Designing a nanobody against nitrogen regulatory protein P-II

The target is bacterial nitrogen regulatory protein P-II: MDGLKLYTVKKVEIVVGGEHLKFVKTLLDDVRVSGYTIIPNVSGKGHSGFHEGHLMFNDVNTLVMVITVVPDTWVETILAGLAPLFERYSGVVFVSDVQVSRREYFGEDAKRTP

The starting nanobody, numbered sequentially rather than by an antibody scheme: QVQLQESGGGLVQPGGSLRLSCAASGFTFAAFPMSWVRQAPGEGREWVSYINANGSTTYYADSVKGRFTIARDNVKNTLYLLMDSLKSDDTAVYYCARLRRDAGPEPADRDYAVWGQGTQVTVSS

Predicted complex (target, then binder):
């Protein structure tokens, strides 16, 4: 462990209909997150608005999950950027603490080509 | 293409009112703080007002406090400046500007990331 120290950052998991993936990618690119992972074809069950179907999620479309890991102070920006989407469409964001071994990959100093 | 387009300027008498609009496209408008900045003929740019990303926090230059109101509509991707009790000193080109994510309420020059084209406001009898 002496060569690997752990640093706390935030994992942000964004679940939206597949048709909104481009919006999420544009937001994360604009924020300049160091990277993100897309998990296509996610299925799930939401609250009762979800089961009124076509107003919450299109039941013929799969959900997608987009995962990014960012410093604490970037979470508010991501949430602010998602708010207009969630005014019209359902979706959910999970935010959790995670520990990473390379803090420099996530944040202001993270200038990586993906 | 990232773009900011101002509109709503014009000629108005002293004491009059105008509403400026700034339409944003090509980026996630709701994620960023915004400012209005003005430039009178032959002068440097003067910061006018700031609004944070979700619209909950606003700040104004002393010269416009109580007369101007900044607002945003993050669904329509539009920034507004409501100008009341206009004075001749308010005559300027008004610019909409996107700030860096972490810019504070009195932005430095380096905090301005994107500029609009400007809209002319002329206050004259």
């Amino acid at each position: 462990m002496d060569g690997l120290k752990l640093y706390t950052v935030k994992k942000v998991e964004i679940v939206v209909g597949g048709e909104h993936l481009k919006f999420v990618k544009t937001l994360l690119d604009d924020v300049r997150v160091s990277g993100y992972t897309i998990i296509p074809n996610v299925s799930g069950k939401g609250h009762s608005g979800f089961h009124e179907g076509h107003l919450m999620f299109n039941d013929v479309n799969t959900l997608v999950m987009v995962i990014t890991v960012v410093p604490d102070t970037w979470v508010e920006t991501i949430l602010a950027g998602l708010a207009p989407l969630f005014e019209r469409y359902s979706g959910v964001v999970f935010v959790s603490d995670v520990q990473v071994s390379r803090r420099e990959y996530f944040g202001e100093d993270a200038k990586r080509t993906p | 293409q990232v773009q900011l387009q101002e509109s709503g300027g014009g000629l108005v008498q002293p004491g009059g009112s105008l509403r400026l609009s700034c339409a944003a496209s090509g980026f996630t408008f709701a994620a960023f703080p915004m400012s209005w900045v003005r430039q009178a003929p032959g002068e440097g740019r003067e910061w006018v007002s700031y609004i944070n990303a979700n619209g909950s926090t606003t700040y104004y230059a002393d010269s416009v406090k109580g007369r101007f109101t900044i607002a945003r509509d993050n669904v329509k991707n539009t920034l507004y400046l409501l100008m009341d009790s206009l004075k001749s000193d308010d005559t300027a080109v008004y610019y909409c500007a996107r700030l860096r994510r972490d810019a504070g309420p009195e932005p430095a020059d380096r905090d301005y990331a994107v500029w609009g084209q400007g809209t002319q406001v002329t206050v004259s009898s």

All structures and binding effects described here come from computation, not from measurement.

1. With A30Y and A31Y, does the binder become less sticky toward the target? Result: Yes, it is predicted to be far less sticky. In the parent, meaning the best design so far, these CDR1 alanines lie against the target's helices: Ala30 rests on target Pro84, and Ala31 grazes target Leu27, Thr77 and Gly81. With two tyrosines, the binder cannot be placed reliably. The rings may need more room than this surface offers, though neither can be blamed individually. The starting design remains the parent.

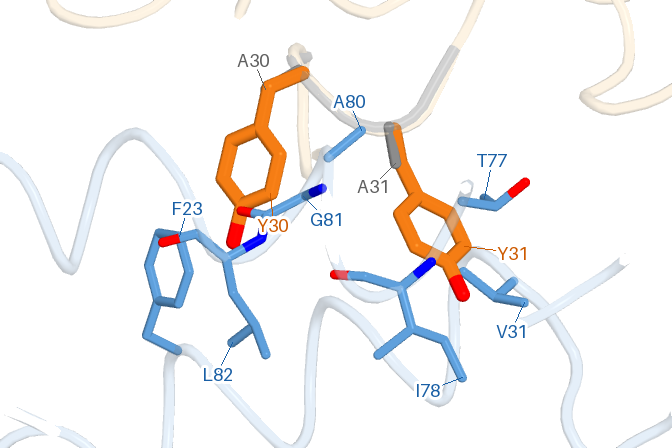
A30Y and A31Y laid onto the parent's pose near target Thr77, Ala80 and Gly81, with old side chains gray, new ones orange and target residues blue. Throughout, dashed lines are the polar contacts of just the one model drawn; only those that persist from model to model count as bonds in the text.

2. How does D102P change binding? Result: It erodes predicted binding and is not kept. Binder Asp102, in CDR3, has no lasting partner, and the proline only skims target Glu76 and Thr77. Binder Phe32 gains contact with target Val31, while binder Arg101 gains a hydrogen bond to that residue's backbone but leaves target Thr77. These mixed changes do not clearly explain the decline.

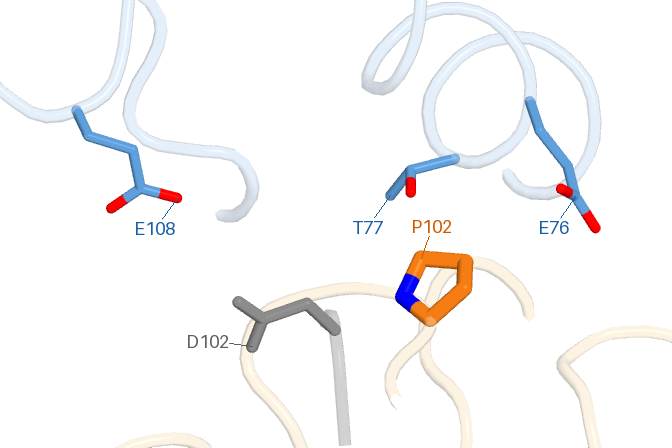
D102P with target Glu76, Thr77 and Glu108.

3. Does the binder bind the target better with T28I and R101Y? Result: No, the prediction is far worse, and the parent stays. Binder Thr28 hydrogen-bonds to target Asp30 and the Leu27 backbone and lies against Leu27 and Gly81, while binder Arg101 leans on target Trp74 and Thr77. The candidate gives up both a hydroxyl at position 28 and a long, charged side chain at 101. No dependable complex emerges, and either mutation could be responsible.

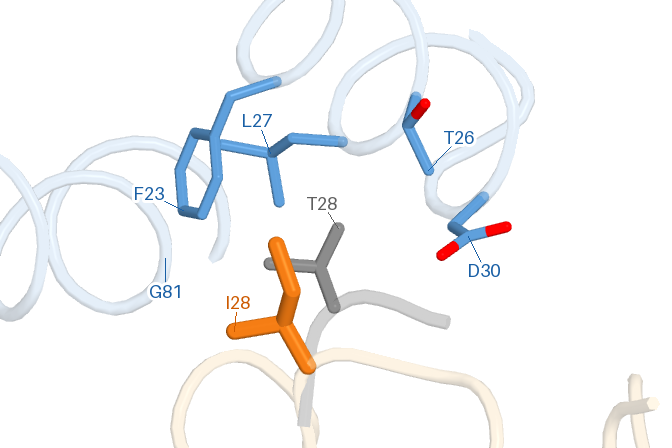
T28I with target Phe23, Leu27, Asp30 and Gly81.

4. Do T28Y and R101W make the binder less sticky? Result: Yes, it is expected to be much less sticky, so both are dropped. Large rings replace binder Thr28, beside target Leu27 and Asp30, and binder Arg101, beside target Trp74. The binding geometry becomes uncertain. A poor fit of rigid bulk is plausible, but the pair does not reveal at which site.

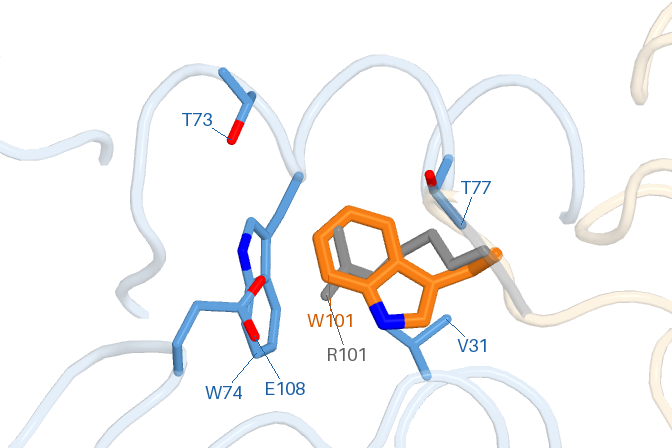
R101W laid onto the parent's pose near target Val31, Trp74 and Thr77.

5. What does F27L do to binding? Result: It sharply erodes computed binding and is discarded. Binder Phe27 only brushes target Asp30, yet the leucine version finds no convincing position on the target. Direct contacts do not account for so large an effect. Phenylalanine here often supports the fold of CDR1 in nanobodies, so it may hold its neighbors in place.

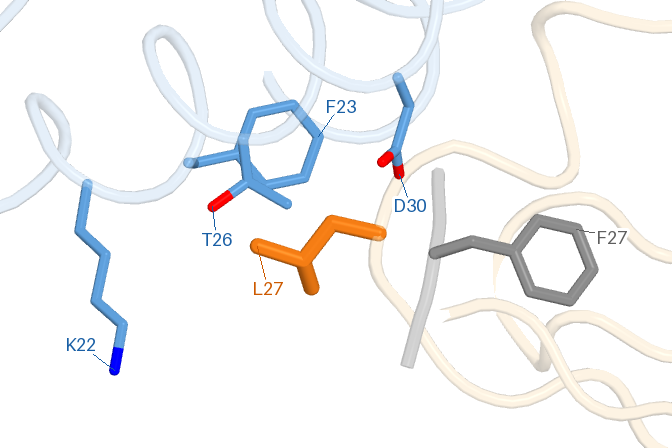
F27L with target Phe23, Thr26 and Asp30.

6. Is binding better with A30V and R110E? Result: No, it is predicted to be far worse, and the parent is unchanged. Valine enlarges binder Ala30, which sits on target Pro84. Glutamate reverses the charge of binder Arg110, a CDR3 residue with no persistent target contact. The candidate gives no trustworthy complex to inspect, so the cause could be either mutation or their combination.

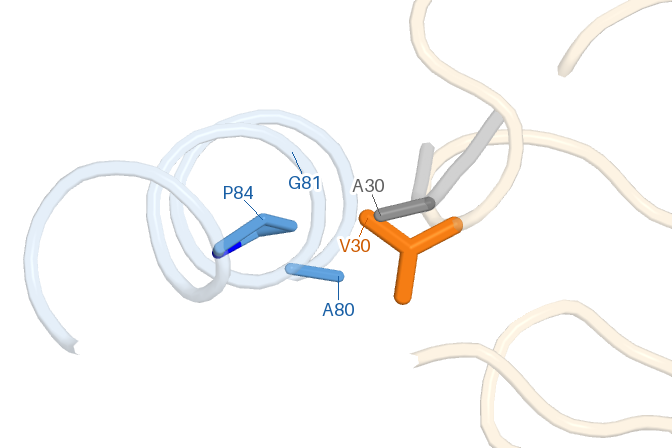
A30V with target Ala80, Gly81 and Pro84.

7. With A30F alone, does the binder lose stickiness? Result: Yes, the modelled loss is large, and the mutation is rejected. The methyl group of binder Ala30 fits against target Pro84, whereas phenylalanine leaves the binder without a well-defined placement. This single change suggests that an aromatic ring is too big for the spot, which would also fit candidate 1.

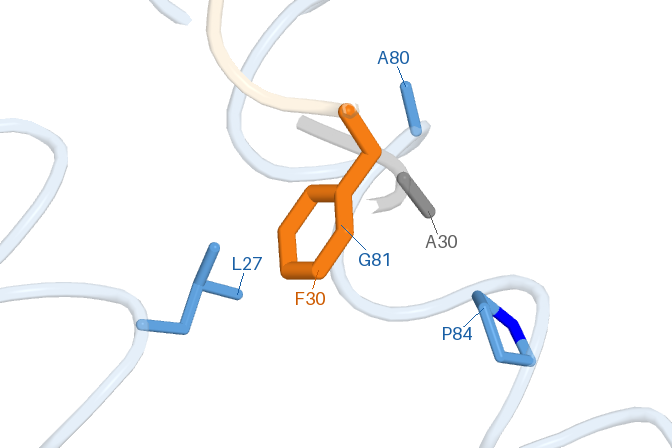
A30F with target Leu27, Ala80, Gly81 and Pro84.

8. Briefly, how does T28Q affect binding? Result: It greatly weakens predicted binding, so threonine stays. Binder Thr28 fits closely against target Leu27 and Gly81 while hydrogen-bonding to Asp30. Glutamine can form hydrogen bonds too, but it yields no reliable bound arrangement. A compact, branched shape may matter more here than polarity.

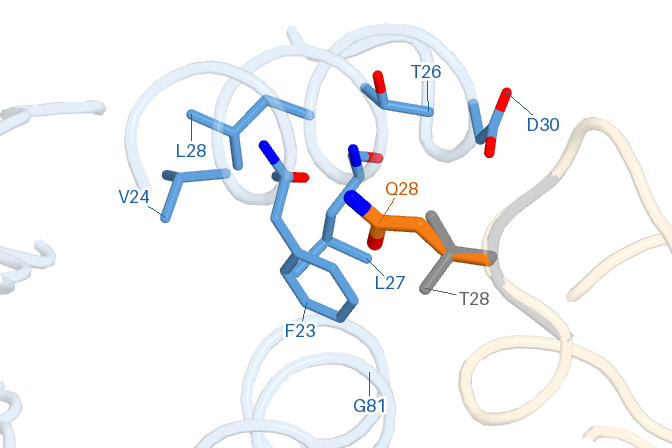
T28Q laid onto the parent's pose near target Phe23, Leu27, Asp30 and Gly81.

9. Does the binder bind better with A30V and R100Y? Result: Yes, it is predicted to bind better, and this candidate becomes the parent. Binder Val30 keeps the contact that alanine makes with target Pro84. Binder Arg100 has no steady partner, but Tyr100 lies against target Arg32 and hydrogen-bonds to it. A neutral ring with a hydroxyl plausibly suits that arginine better than another positive charge does. The whole binder also shifts: its Phe32 gains target Leu27, Val31 and Thr77, while its Thr28 loses its packing against target Leu27 and its hydrogen bonds to Asp30. The credit belongs to the pair, since neither mutation is tested alone.

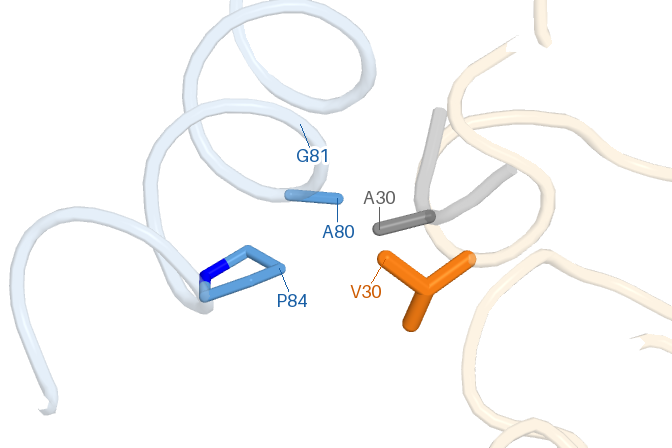
A30V beside target Ala80, Gly81 and Pro84.

10. Is the binder less sticky with V30M and Y100Q? Result: Yes, it is computed to be less sticky, and neither is kept. Binder Met30 still meets target Pro84. Binder Gln100 still touches target Arg32 but hydrogen-bonds instead to the backbone of Asp30 and Val31. Binder Thr28 regains packing with target Leu27 and bonds to Asp30, while binder Phe32 loses target Leu27 and binder Arg101 loses target Val31. The new hydrogen bonds apparently do not make up for the lost contacts, though each mutation's share is unknown.

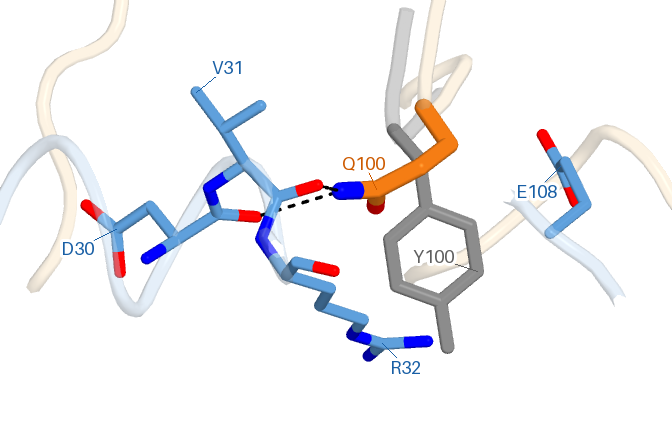
Y100Q with target Asp30, Val31 and Arg32.

11. How does T28I on its own change binding? Result: It boosts predicted binding and joins the parent. In the shifted pose, binder Thr28 rests only on target Gly81, so its hydroxyl has no hydrogen bond to the target to lose. Ile28 reaches target Phe23 and Leu27, although binder Phe32 lets go of Leu27. Isoleucine keeps threonine's branching and adds nonpolar surface, which likely suits this hydrophobic patch. Candidate 3 carries the same mutation, but on a different parent and alongside R101Y.

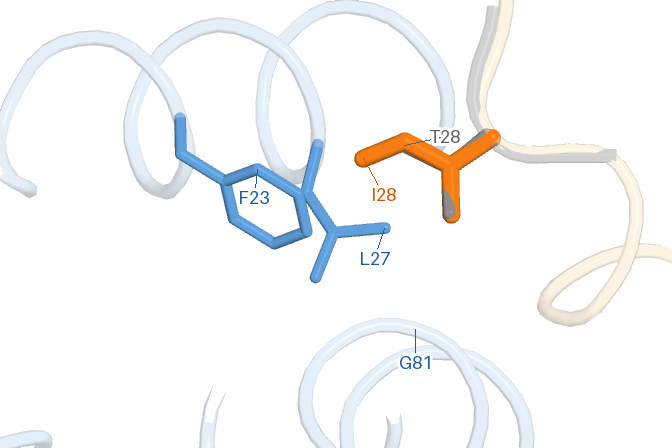
T28I with target Phe23, Leu27 and Gly81.

12. Does this parent bind better with D102P? Result: Yes, modelled binding is better, and the proline is carried forward. Binder Asp102 now sits near target Glu76, putting two negative charges together. Pro102 removes one and lightly touches target Thr73 and Thr77, while binder Ile28 gains contact with target Gly81. Relief of repulsion is the likely benefit. It would also explain the contrast with candidate 2, whose parent shows no such charge conflict to relieve.

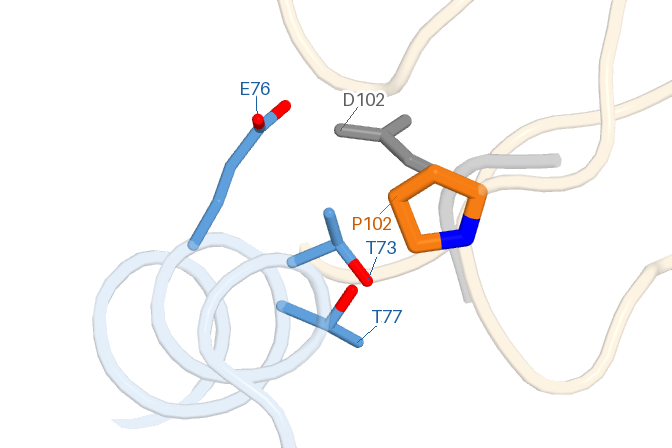
D102P with target Thr73, Glu76 and Thr77.

13. Does R110E make the binder less sticky? Result: No, it is predicted to be about equally sticky, and the parent keeps arginine. Neither side chain at binder position 110 engages the target consistently, which fits the lack of effect. In this parent, the sign of the charge there seems unimportant.

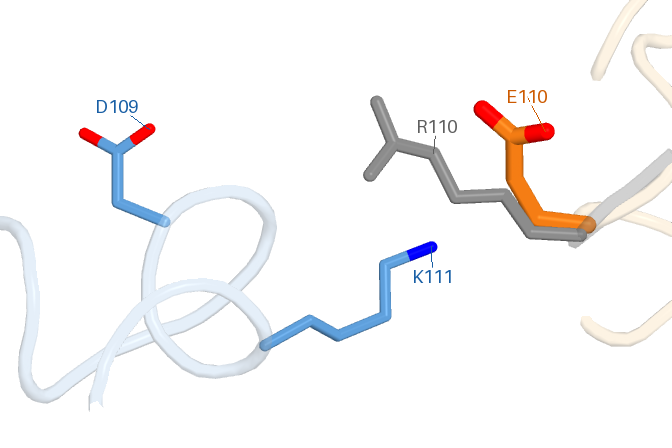
R110E with target Asp109 and Lys111.

14. What is the effect of I28T and V30S on binding? Result: They erode expected binding and are set aside. Binder Ile28 covers target Phe23, Leu27 and Gly81, whereas Thr28 meets Gly81 and Pro84. Binder Val30 sits against target Pro84, whereas Ser30 makes only glancing contact with Ala80 and Pro84. Binder Phe32 recovers target Leu27, but two smaller, more polar side chains probably surrender too much hydrophobic contact between them.

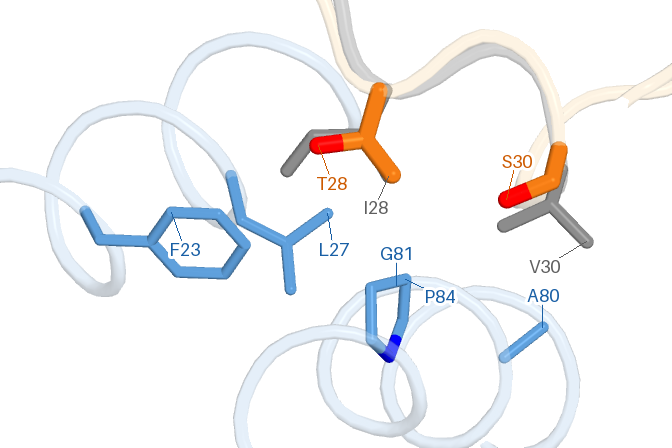
I28T and V30S with target Phe23, Leu27, Gly81 and Pro84.

15. Is the target bound better with I28F? Result: No, predicted binding is far worse, so isoleucine stays. Binder Phe28 still touches target Phe23 and Leu27 but trades Gly81 for Thr26, and binder Arg101 loses its packing against target Val31. Being hydrophobic is evidently not enough. A broad, flat ring seems to fit this patch less well than a compact, branched chain.

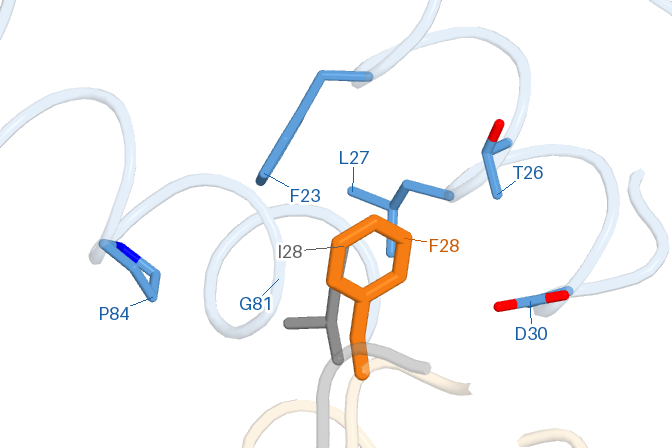
I28F with target Phe23, Thr26, Leu27 and Gly81.

16. With F32Q, does the binder become less sticky? Result: Yes, its computed stickiness falls steeply, and the parent stands. Binder Phe32 spans target Asp30, Val31 and Thr77, and with glutamine the binder has no credible placement. The ring probably supplies a broad packing surface between the target's helices that a flexible, polar amide cannot replace.

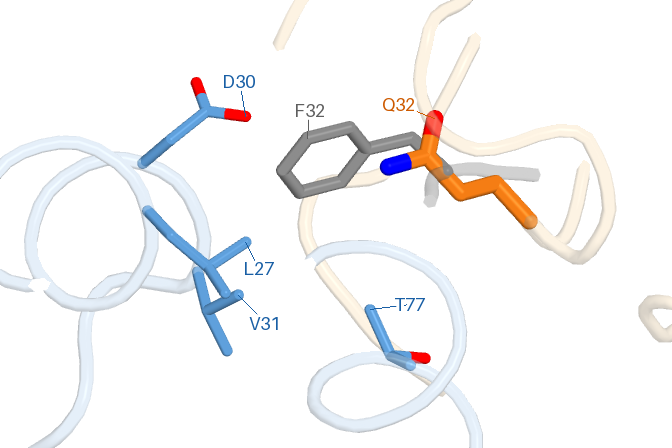
F32Q with target Leu27, Asp30, Val31 and Thr77.

17. In short, how do Y100R and R101F change binding? Result: They severely erode predicted binding and are not adopted. In the parent, binder Tyr100 hydrogen-bonds to target Arg32, while binder Arg101 bonds to the target's Val31 backbone and lies along Val31 and Trp74. The candidate cannot be positioned with confidence. Arginine at 100 may repel target Arg32, and phenylalanine at 101 has no side-chain hydrogen-bond donor, but these effects cannot be separated.

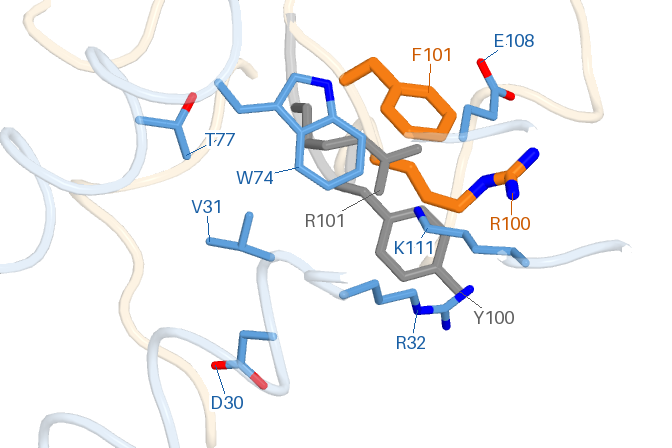
Y100R and R101F with target Val31, Arg32, Trp74 and Thr77.

18. Does the binder bind better with R101Y alone? Result: No, it is predicted to bind far worse, and arginine is retained. Binder Arg101 combines a flexible stem, suited to lying against target Val31 and Trp74, with a tip that can donate hydrogen bonds, and it bonds to the Val31 backbone. With tyrosine, no reliable complex is found, perhaps because a rigid ring cannot do both jobs. This also makes R101Y a plausible cause of the loss in candidate 3.

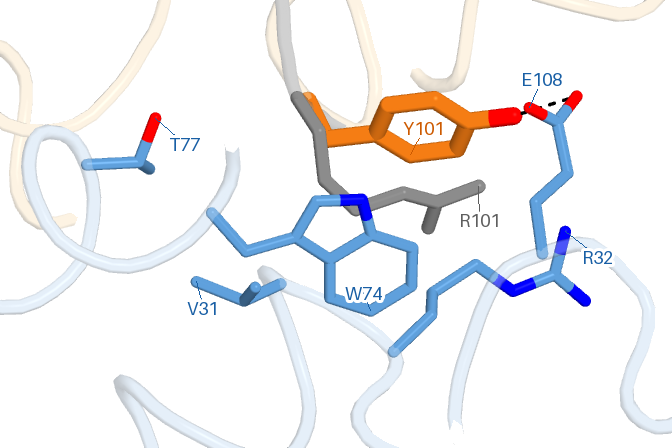
R101Y with target Val31, Arg32, Trp74 and Thr77.

The best design overall is candidate 12, which carries T28I, A30V, R100Y and D102P. It is predicted to bind far better than the starting nanobody, with moderate confidence in the modelled interface.

Its sequence is: QVQLQESGGGLVQPGGSLRLSCAASGFIFVAFPMSWVRQAPGEGREWVSYINANGSTTYYADSVKGRFTIARDNVKNTLYLLMDSLKSDDTAVYYCARLYRPAGPEPADRDYAVWGQGTQVTVSS

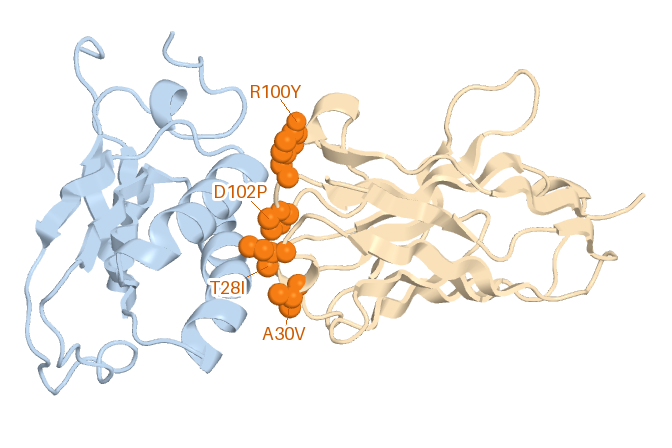
The whole final complex, with the target pale blue, the binder pale orange and the side chains that differ from the start as orange spheres.

Against this target, the predictions favor a binder whose CDR1 lays well-sized nonpolar side chains on the helices. Position 28 suits a branched isoleucine against target Phe23, Leu27 and Gly81. Position 30 suits a small hydrophobic residue such as valine on target Pro84, although valine is only tested together with other mutations. Position 32 calls for a phenylalanine ring across target Asp30, Val31 and Thr77, and binder Phe27 is worth keeping despite its scant contact.

In CDR3, the predictions favor packing combined with hydrogen bonds: tyrosine at 100 against target Arg32, again on evidence from paired mutations, and arginine at 101 against target Val31 and Trp74. Binder Arg98 also bonds to the backbone of target Asp30, though no candidate tests its value. Proline is favored at 102 once the pose brings that position near target Glu76.

The predictions argue against aromatic rings at binder positions 28, 30 and 101, glutamine at 28 or 32, small polar residues at 28 and 30 together, and a negative charge close to target Glu76.